The target is a DUF1937 domain-containing protein.

Target sequence: MNSQRLTTKSAGAEKSLFELALQAIKEIEVKKGSVIQFCGPISTGGFGNIDENIECISSTIQAAEKIGIPVFNQMAYERRMDLILENHTGYDYPLLEFFYKPILESGKIGALLFLPLWETSVGSKWEHDFAKSINIPVFYLEGPFIVEIRTIYEKIKSPS

Starting nanobody, numbered sequentially along the chain: QVQLVESGGGSVQPGGSLRLSCVVSGYTSTRVVIGWFRQVPGKGLEWVSGIPLRDGNTYYADSVKGRFTISQDNAKNTVYLQMNSLKPEDTAMYYCAAYILDDTTGLPTYYWGKGTQVTVSS

A model of the two together, with the target as the first chain:
Amino acid sequence: MNSQRLTTKSAGAEKSLFELALQAIKEIEVKKGSVIQFCGPISTGGFGNIDENIECISSTIQAAEKIGIPVFNQMAYERRMDLILENHTGYDYPLLEFFYKPILESGKIGALLFLPLWETSVGSKWEHDFAKSINIPVFYLEGPFIVEIRTIYEKIKSPS
Amino acid sequence: QVQLVESGGGSVQPGGSLRLSCVVSGYTSTRVVIGWFRQVPGKGLEWVSGIPLRDGNTYYADSVKGRFTISQDNAKNTVYLQMNSLKPEDTAMYYCAAYILDDTTGLPTYYWGKGTQVTVSS
Repeated sequence: MNSQRLTTKSAGAEKSLFELALQAIKEIEVKKGSVIQFCGPISTGGFGNIDENIECISSTIQAAEKIGIPVFNQMAYERRMDLILENHTGYDYPLLEFFYKPILESGKIGALLFLPLWETSVGSKWEHDFAKSINIPVFYLEGPFIVEIRTIYEKIKSPS
Repeated sequence: QVQLVESGGGSVQPGGSLRLSCVVSGYTSTRVVIGWFRQVPGKGLEWVSGIPLRDGNTYYADSVKGRFTISQDNAKNTVYLQMNSLKPEDTAMYYCAAYILDDTTGLPTYYWGKGTQVTVSS
């Protein structure tokens, strides 16, 4: 009768990730205007270093926020997701299924903007394919980013 | 400033091999990824392969996995793309690019070479 404890532990992490997704959706809903999400390497790919990948995506998010673009900042959830998944080995696929998928399916994200090297990241490739499958607009950044981000945002806030 | 010079392109028959070289200079940061992109006229750029210079892990597009190998020679500031089992669909202009994380802002910037032509035809 003890095999259910292992199943309960797995379900516990999945439930905790989904609860964070619901919190993130509420955060997105209170933002004014069409909200964008940046996608790029974090734990895999990119510079081959988690801290540099995080710096790259966090700096990009901050630059967009500074010019008044409403952004879902998924990096605000990084520590809590790390704690939930601290004993998970390999890539953290549960965060894709139980955190990112509900957020994207909510319809509250107006577009995904992909950083360079997203092709090297397991997570970013998943987000790319999933967004296309449910018709979320996808854009690719090549740099310098501020002009590109403004241009893309004007397209999505005023669709024709 | 940052400069990238590609070489090693040319014409080969299907099944042949070429090795592309990219000599990179003018950067002072270790926060650099060197990549290869390719473009067929009238089409968009396609990412082919990448190597972060700090840790040396290698990344490949699915279309080239098992056929292409990216490597670095730090003593020569050179990144190579060994292209084996070449197919006509590999015909393209190949560009080397450096993706560098700015030390002050943390924002990334690409620097591009001028390209080297690869032609695979019988």

All structures and binding effects described here are computational predictions, with no experimental measurements behind them.

## Round 1: Y99I/Y110S

The binder carrying Y99I/Y110S in CDR3 is predicted to far outperform the starting design in binding the target. I99 keeps the tyrosine's contacts with target P116 and L117 but gives up target F47. S110 loses contact with target P116, stays against target E142 and forms a backbone-to-backbone hydrogen bond with it. Binder P108 now reaches target P116, and framework residue W112 hydrogen-bonds to target E142.

Removing the bulky rings may let the loop settle closer, although neither replacement can be credited separately. This variant becomes the baseline, the design on which further replacements are made.

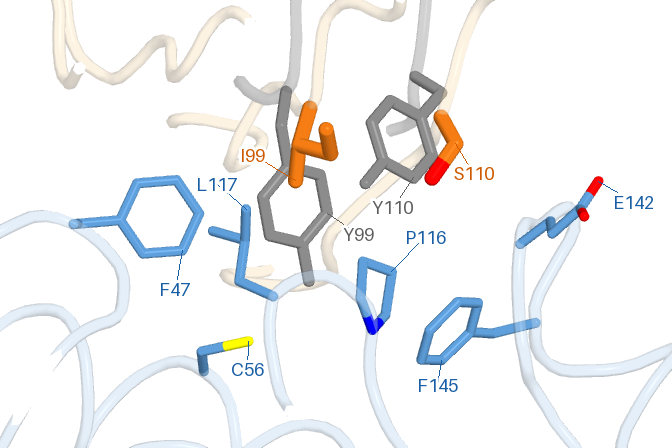
Y99I/Y110S near target F47, P116, L117 and E142, with old side chains in gray, new ones in orange and target residues in blue. These views use one predicted model apiece and draw its polar contacts as dashes; some don't hold up in repeat predictions, and the text doesn't count them.

## Round 2: T105A/P108H

If CDR3 is edited by T105A/P108H, the binder is expected to bind far less strongly than the baseline. A105 preserves the backbone hydrogen bond to target S59. H108 still meets target P116 and F145 but loses the proline's contact with target C56, and binder S110 and W112 both disengage from target E142. A larger, polar ring may fit this nonpolar patch poorly and displace the following segment, although T105A could contribute. The baseline is retained.

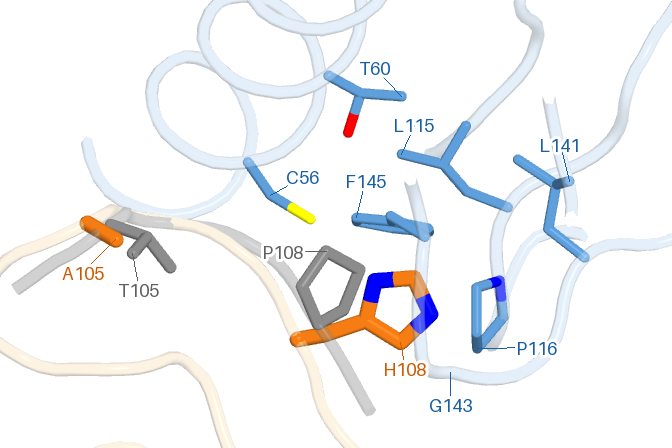
T105A/P108H with target residues including C56, T60, P116 and F145.

## Round 3: L107H

L107H in CDR3 makes predicted binding far worse. The leucine lies against target helix residues S59 and T60, whereas histidine hydrogen-bonds to S59 and loses T60. The backbone hydrogen bond to target S59 shifts from binder T105 to G106, and binder W112 loses its bond to target E142. The new polar contact apparently cannot make up for leucine's nonpolar packing, and the replacement is dropped.

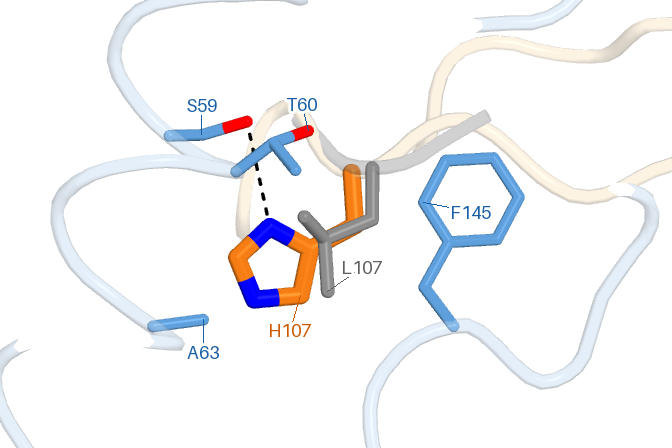
L107H beside target S59, T60, A63 and F145.

## Round 4: I99V

With I99V in CDR3, the modelled association with the target improves. Valine is one carbon smaller yet still touches target P116 and L117. In CDR2, binder Y59 gains hydrogen bonds to the backbone of target G45 and G46 and rests against G46, while binder W112 loses its bond to target E142. The smaller side chain may let the binder sit better against this glycine-rich loop. I99V joins the baseline.

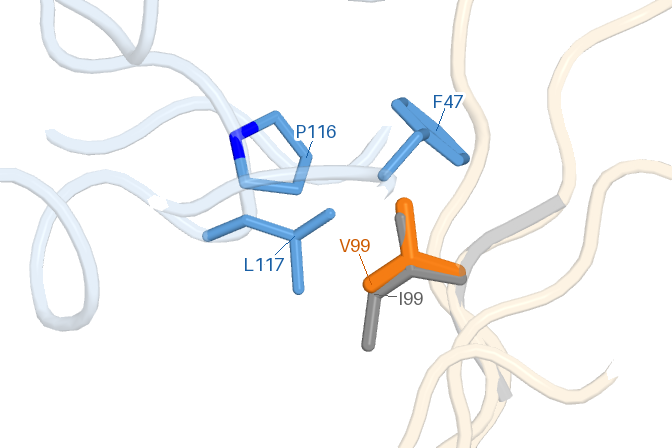
I99V beside target F47, P116 and L117.

## Round 5: L107M/S110F

The binder carrying L107M/S110F in CDR3 is predicted to underperform the baseline. M107 keeps target S59 and T60 and extends to A63 and F145. F110 adds contact with target P116 but loses the backbone pairing with target E142. Elsewhere, binder V99 reaches target F47, while binder Y59 loses its hydrogen bonds to target G45 and G46. The extra nonpolar contact seems to cost more in hydrogen bonding than it returns. Neither replacement is kept.

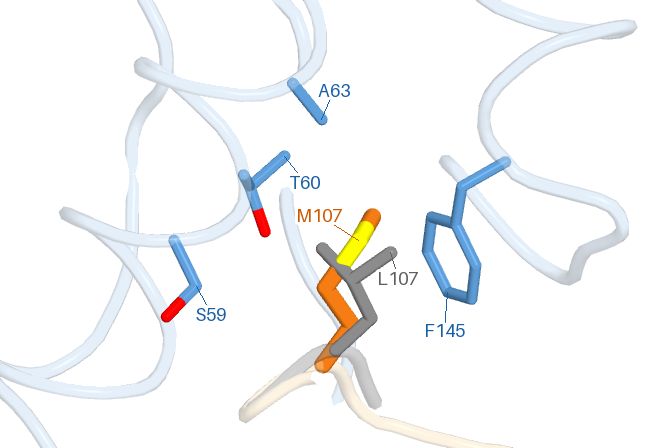
L107M beside target S59, T60, A63 and F145.

## Round 6: G106N/L107N

If CDR3 receives G106N/L107N, the binder is expected to bind far less strongly. Where glycine only grazes the target helix, N106 lies against target E55 and forms a backbone hydrogen bond to target S59. N107 hydrogen-bonds to that serine and touches target F145 but loses leucine's packing against target S59 and T60. Binder Y59 also stops resting on target G46.

The resemblance to L107H suggests that polar side chains suit position 107 poorly, although removing the flexible glycine may also matter. The baseline stands.

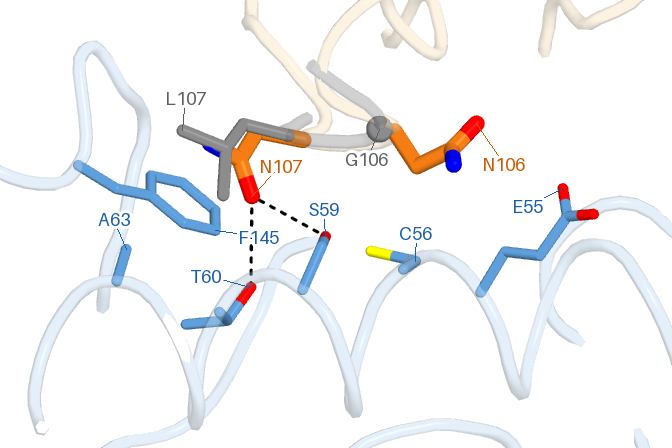
G106N/L107N with target E55, C56, S59, T60, A63 and F145.

## Round 7: P108V/S110T

P108V/S110T in CDR3 leaves predicted binding about the same. V108 retains the proline's contacts with target C56, P116 and F145 and adds target F47. T110 keeps the backbone pairing with target E142 and gains a further hydrogen bond to its backbone, and binder W112 bonds to that glutamate again. Both replacements roughly conserve size and character, which may explain why they are tolerated. The added contacts bring no evident gain, and the pair is not carried forward.

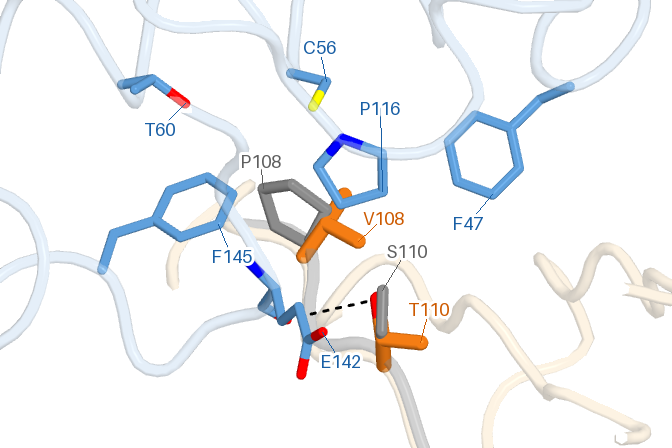
P108V/S110T with target F47, C56, P116, E142 and F145.

## Round 8: L101Y/D102K

With L101Y/D102K in CDR3, the computed association deteriorates sharply. In the baseline, L101 sits against target F47 and C56, and D102 only brushes target E55. The variant cannot be placed reliably on the target, so its contacts offer no explanation. Tyrosine may be too large for the leucine's site, or the charge reversal may disturb the loop. Both replacements are discarded.

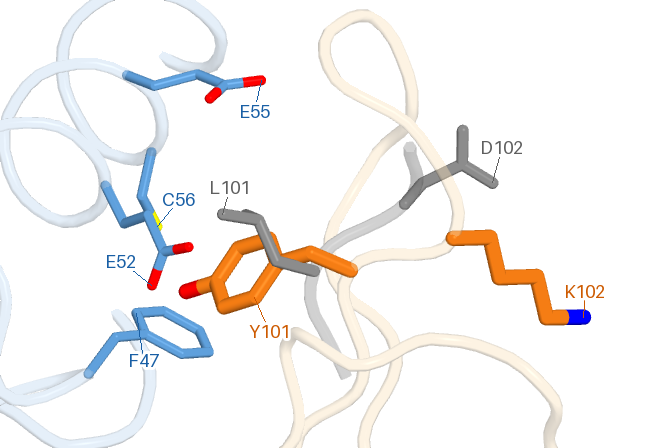
L101Y/D102K laid onto the baseline's pose, with target F47, E52, E55 and C56.

## Round 9: R54F/Y59F

The binder carrying R54F/Y59F in CDR2 falls short of the baseline in predicted binding. R54 forms a salt bridge with target E52, whereas F54 finds no stable partner. F59 still lies against target G45 and T120 but, lacking the hydroxyl, loses the hydrogen bonds to the backbone of target G45, G46 and G48, along with the packing against G46. Either loss of polar contact could account for the decline. The baseline is unchanged.

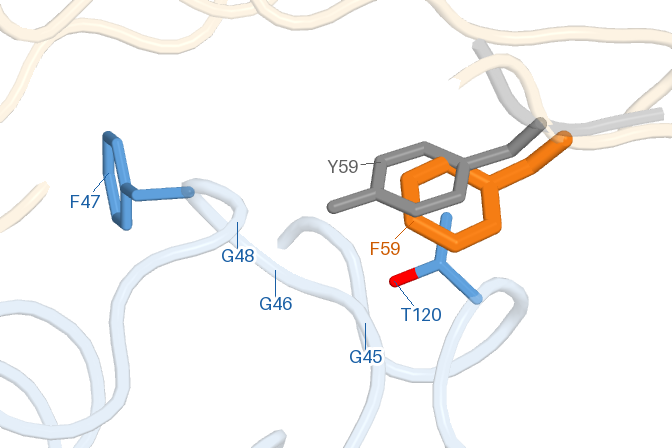
Y59F beside target G45, G46, F47, G48 and T120.

## Round 10: V99L/T105D

If the binder is edited by V99L/T105D in CDR3, it is expected to bind far less strongly. L99 adds target F47 to valine's contacts, but binder Y59 loses its hydrogen bonds to target G45 and G46. D105 brings a negative charge near target E55 and makes little contact, with binder G106 taking over the backbone bond to target S59.

A new salt bridge from binder R31 to target E52 and a hydrogen bond from binder S110 to target E142 do not compensate. Crowding at 99 and repulsion at 105 are both plausible causes, and neither replacement is kept.

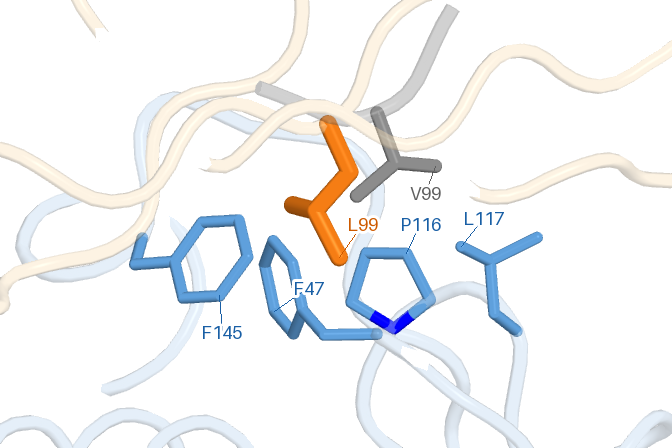
V99L beside target F47, P116, L117 and F145.

## Round 11: V99N/G106N

V99N/G106N in CDR3 makes modelled binding far worse. N99 keeps target L117 but loses target P116, and N106 again leans on target E55. Binder Y59 loses its packing against target G45 and its hydrogen bonds to target G45 and G46. An amide is probably costly to bury on the nonpolar surface that valine covers, although its effect cannot be separated from that of G106N. The baseline is retained.

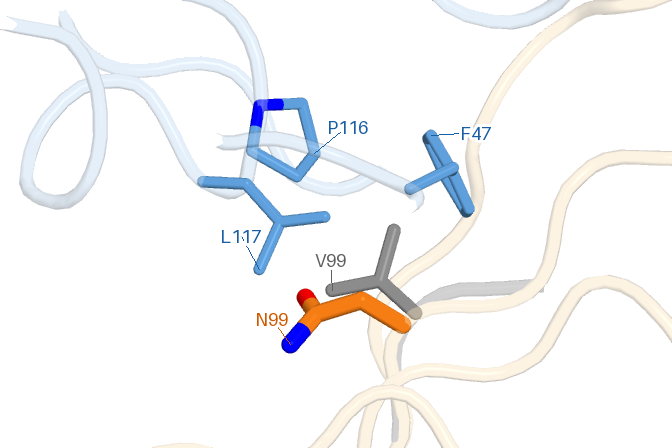
V99N beside target F47, P116 and L117.

## Round 12: P52A/S110T

With P52A/S110T, in CDR2 and CDR3 respectively, the predicted association improves. Both positions keep their contacts, A52 with target F47 and T110 with target E142. The gains lie nearby: binder N57 now rests against target G48 and hydrogen-bonds to its backbone, and binder W112 regains its bond to target E142.

Removing the rigid proline may let CDR2 approach the target loop. The W112 bond also accompanies S110T in round 7, but neither replacement is tested alone. Both enter the baseline.

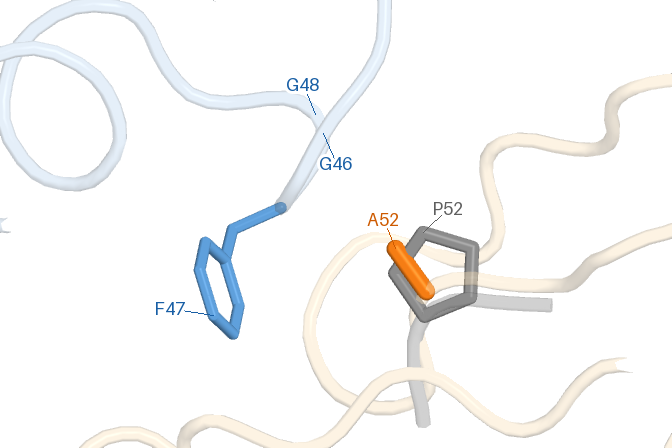
P52A beside target G46, F47 and G48.

## Round 13: V99L

The binder carrying V99L alone is predicted to bind far more weakly than the baseline. Leucine again reaches target F47 as well as P116 and L117, and binder G106 gains a backbone bond to target S59. However, binder F37, L107 and P108 lose contact with target E119, T60 and P116, respectively. Leucine's greater reach and different branching may prop the surfaces apart, which could also explain much of round 10. Valine stays.

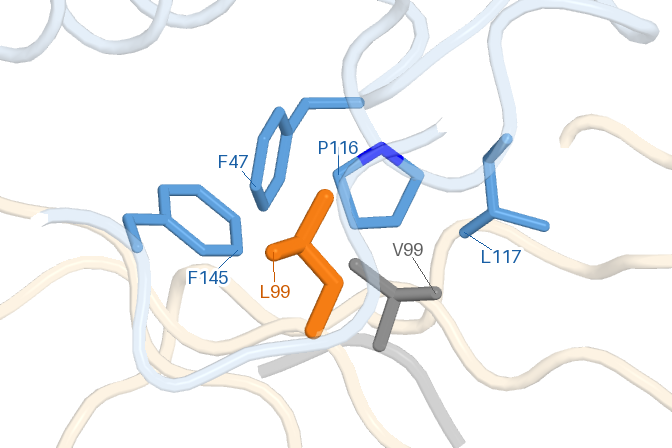
V99L with target F47, P116, L117 and F145.

## Round 14: L101I/L107V

If CDR3 is edited by L101I/L107V, binding is expected to weaken. I101 keeps target F47 and C56 and adds target E52. The shorter V107 retains target S59 and F145 but no longer reaches T60, and binder N57 loses its packing against target G48. Both side chains remain hydrophobic, so length or branching probably matters at one or both sites. The pair is not adopted.

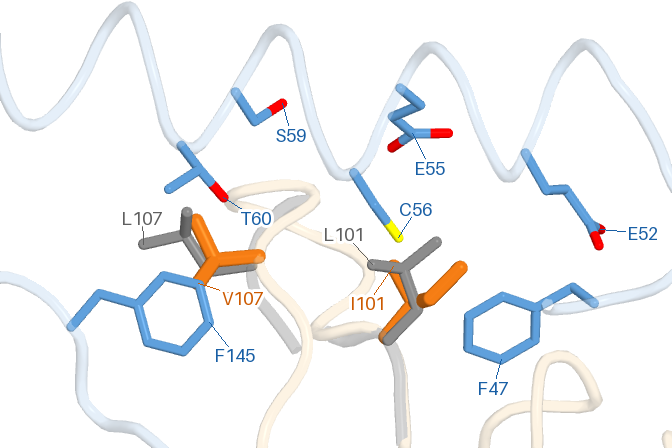
L101I/L107V with target F47, E52, C56, S59, T60 and F145.

## Round 15: R31N

R31N in CDR1 makes essentially no difference to computed binding. Asparagine gives up the salt bridge with target E55, stays against target E52 and gains contact with target F47, as does binder V99. The salt bridge may contribute little, or the new packing may offset its loss. The baseline keeps R31.

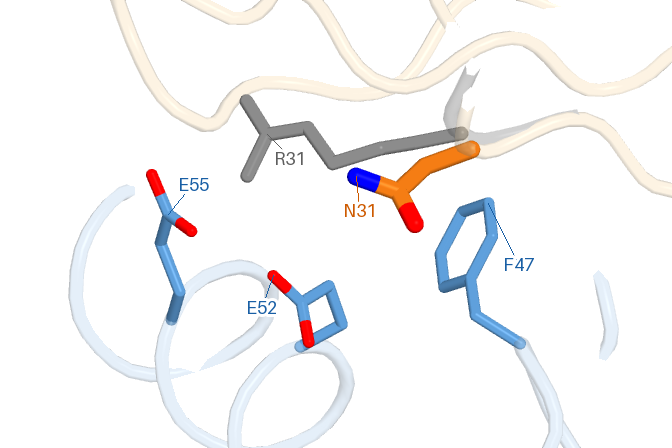
R31N beside target F47, E52 and E55.

## Round 16: R31M/L107I

With R31M/L107I, in CDR1 and CDR3, the modelled association deteriorates. M31 trades the salt bridge with target E55 for contact with target F47, much as asparagine does. I107, like valine, keeps target S59 and F145 but loses T60. Binder N57 again stops resting on target G48, while binder T110 gains a hydrogen bond to the backbone of target E142. The tolerance of R31N points tentatively to L107I as the cause. Neither replacement is kept.

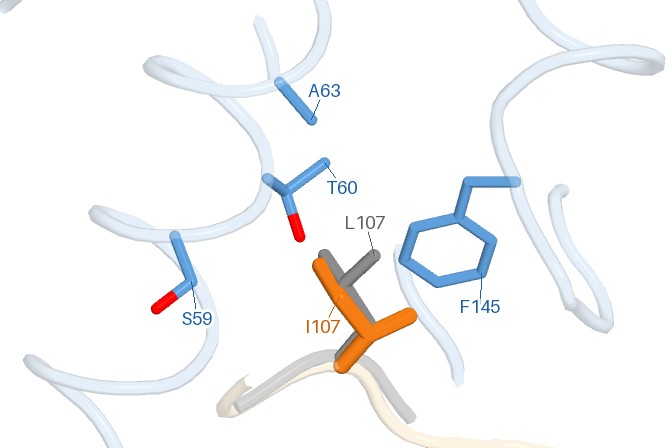
L107I beside target S59, T60, A63 and F145.

## Final design and target preferences

The best design comes from round 12 and carries P52A/Y99V/Y110T relative to the start. It is predicted to bind far better than the starting nanobody, and its interface is modelled with confidence.

Final sequence: QVQLVESGGGSVQPGGSLRLSCVVSGYTSTRVVIGWFRQVPGKGLEWVSGIALRDGNTYYADSVKGRFTISQDNAKNTVYLQMNSLKPEDTAMYYCAAVILDDTTGLPTTYWGKGTQVTVSS

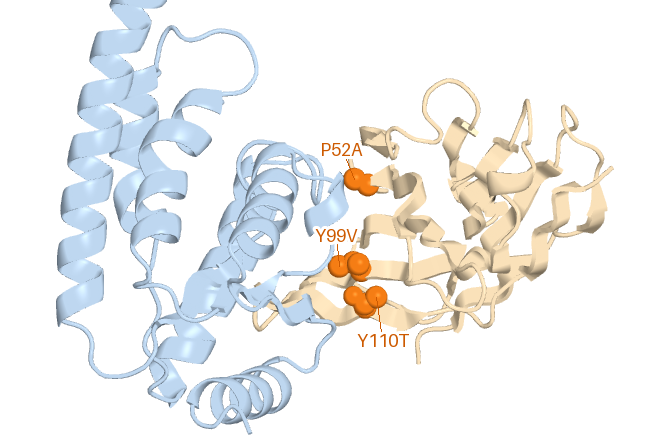
The final complex, with the target in pale blue, the binder in pale orange and the side chains of P52A/Y99V/Y110T as orange spheres.

The predictions favor closely fitted nonpolar side chains in the binder's CDR3. Position 99 prefers small, branched valine against target P116 and L117. Leucine is favored at 107, where every variant tried does worse, and L101 covers target F47 and C56. Position 108 accepts compact proline or, alongside T110, valine against target C56, P116 and F145. Serine or threonine at 110 allows backbone pairing with target E142.

In CDR2, the favored design has A52 against target F47, Y59 and N57 hydrogen-bonding to the backbone of the target's glycine-rich loop, and R54 paired with target E52. Binder V33 contacts target F47 and L117, and framework residues F37 and W47 meet target E119, but these positions are untested. The salt bridge from binder R31 appears dispensable.

The predictions argue most directly against leucine at 99 and histidine at 107. Paired replacements also suggest avoiding polar groups at 99 and 107, and aromatic rings at 101, 108 and 110. Overall, they favor side chains that fit without displacing their neighbors, since added local contact often comes with losses elsewhere in the interface.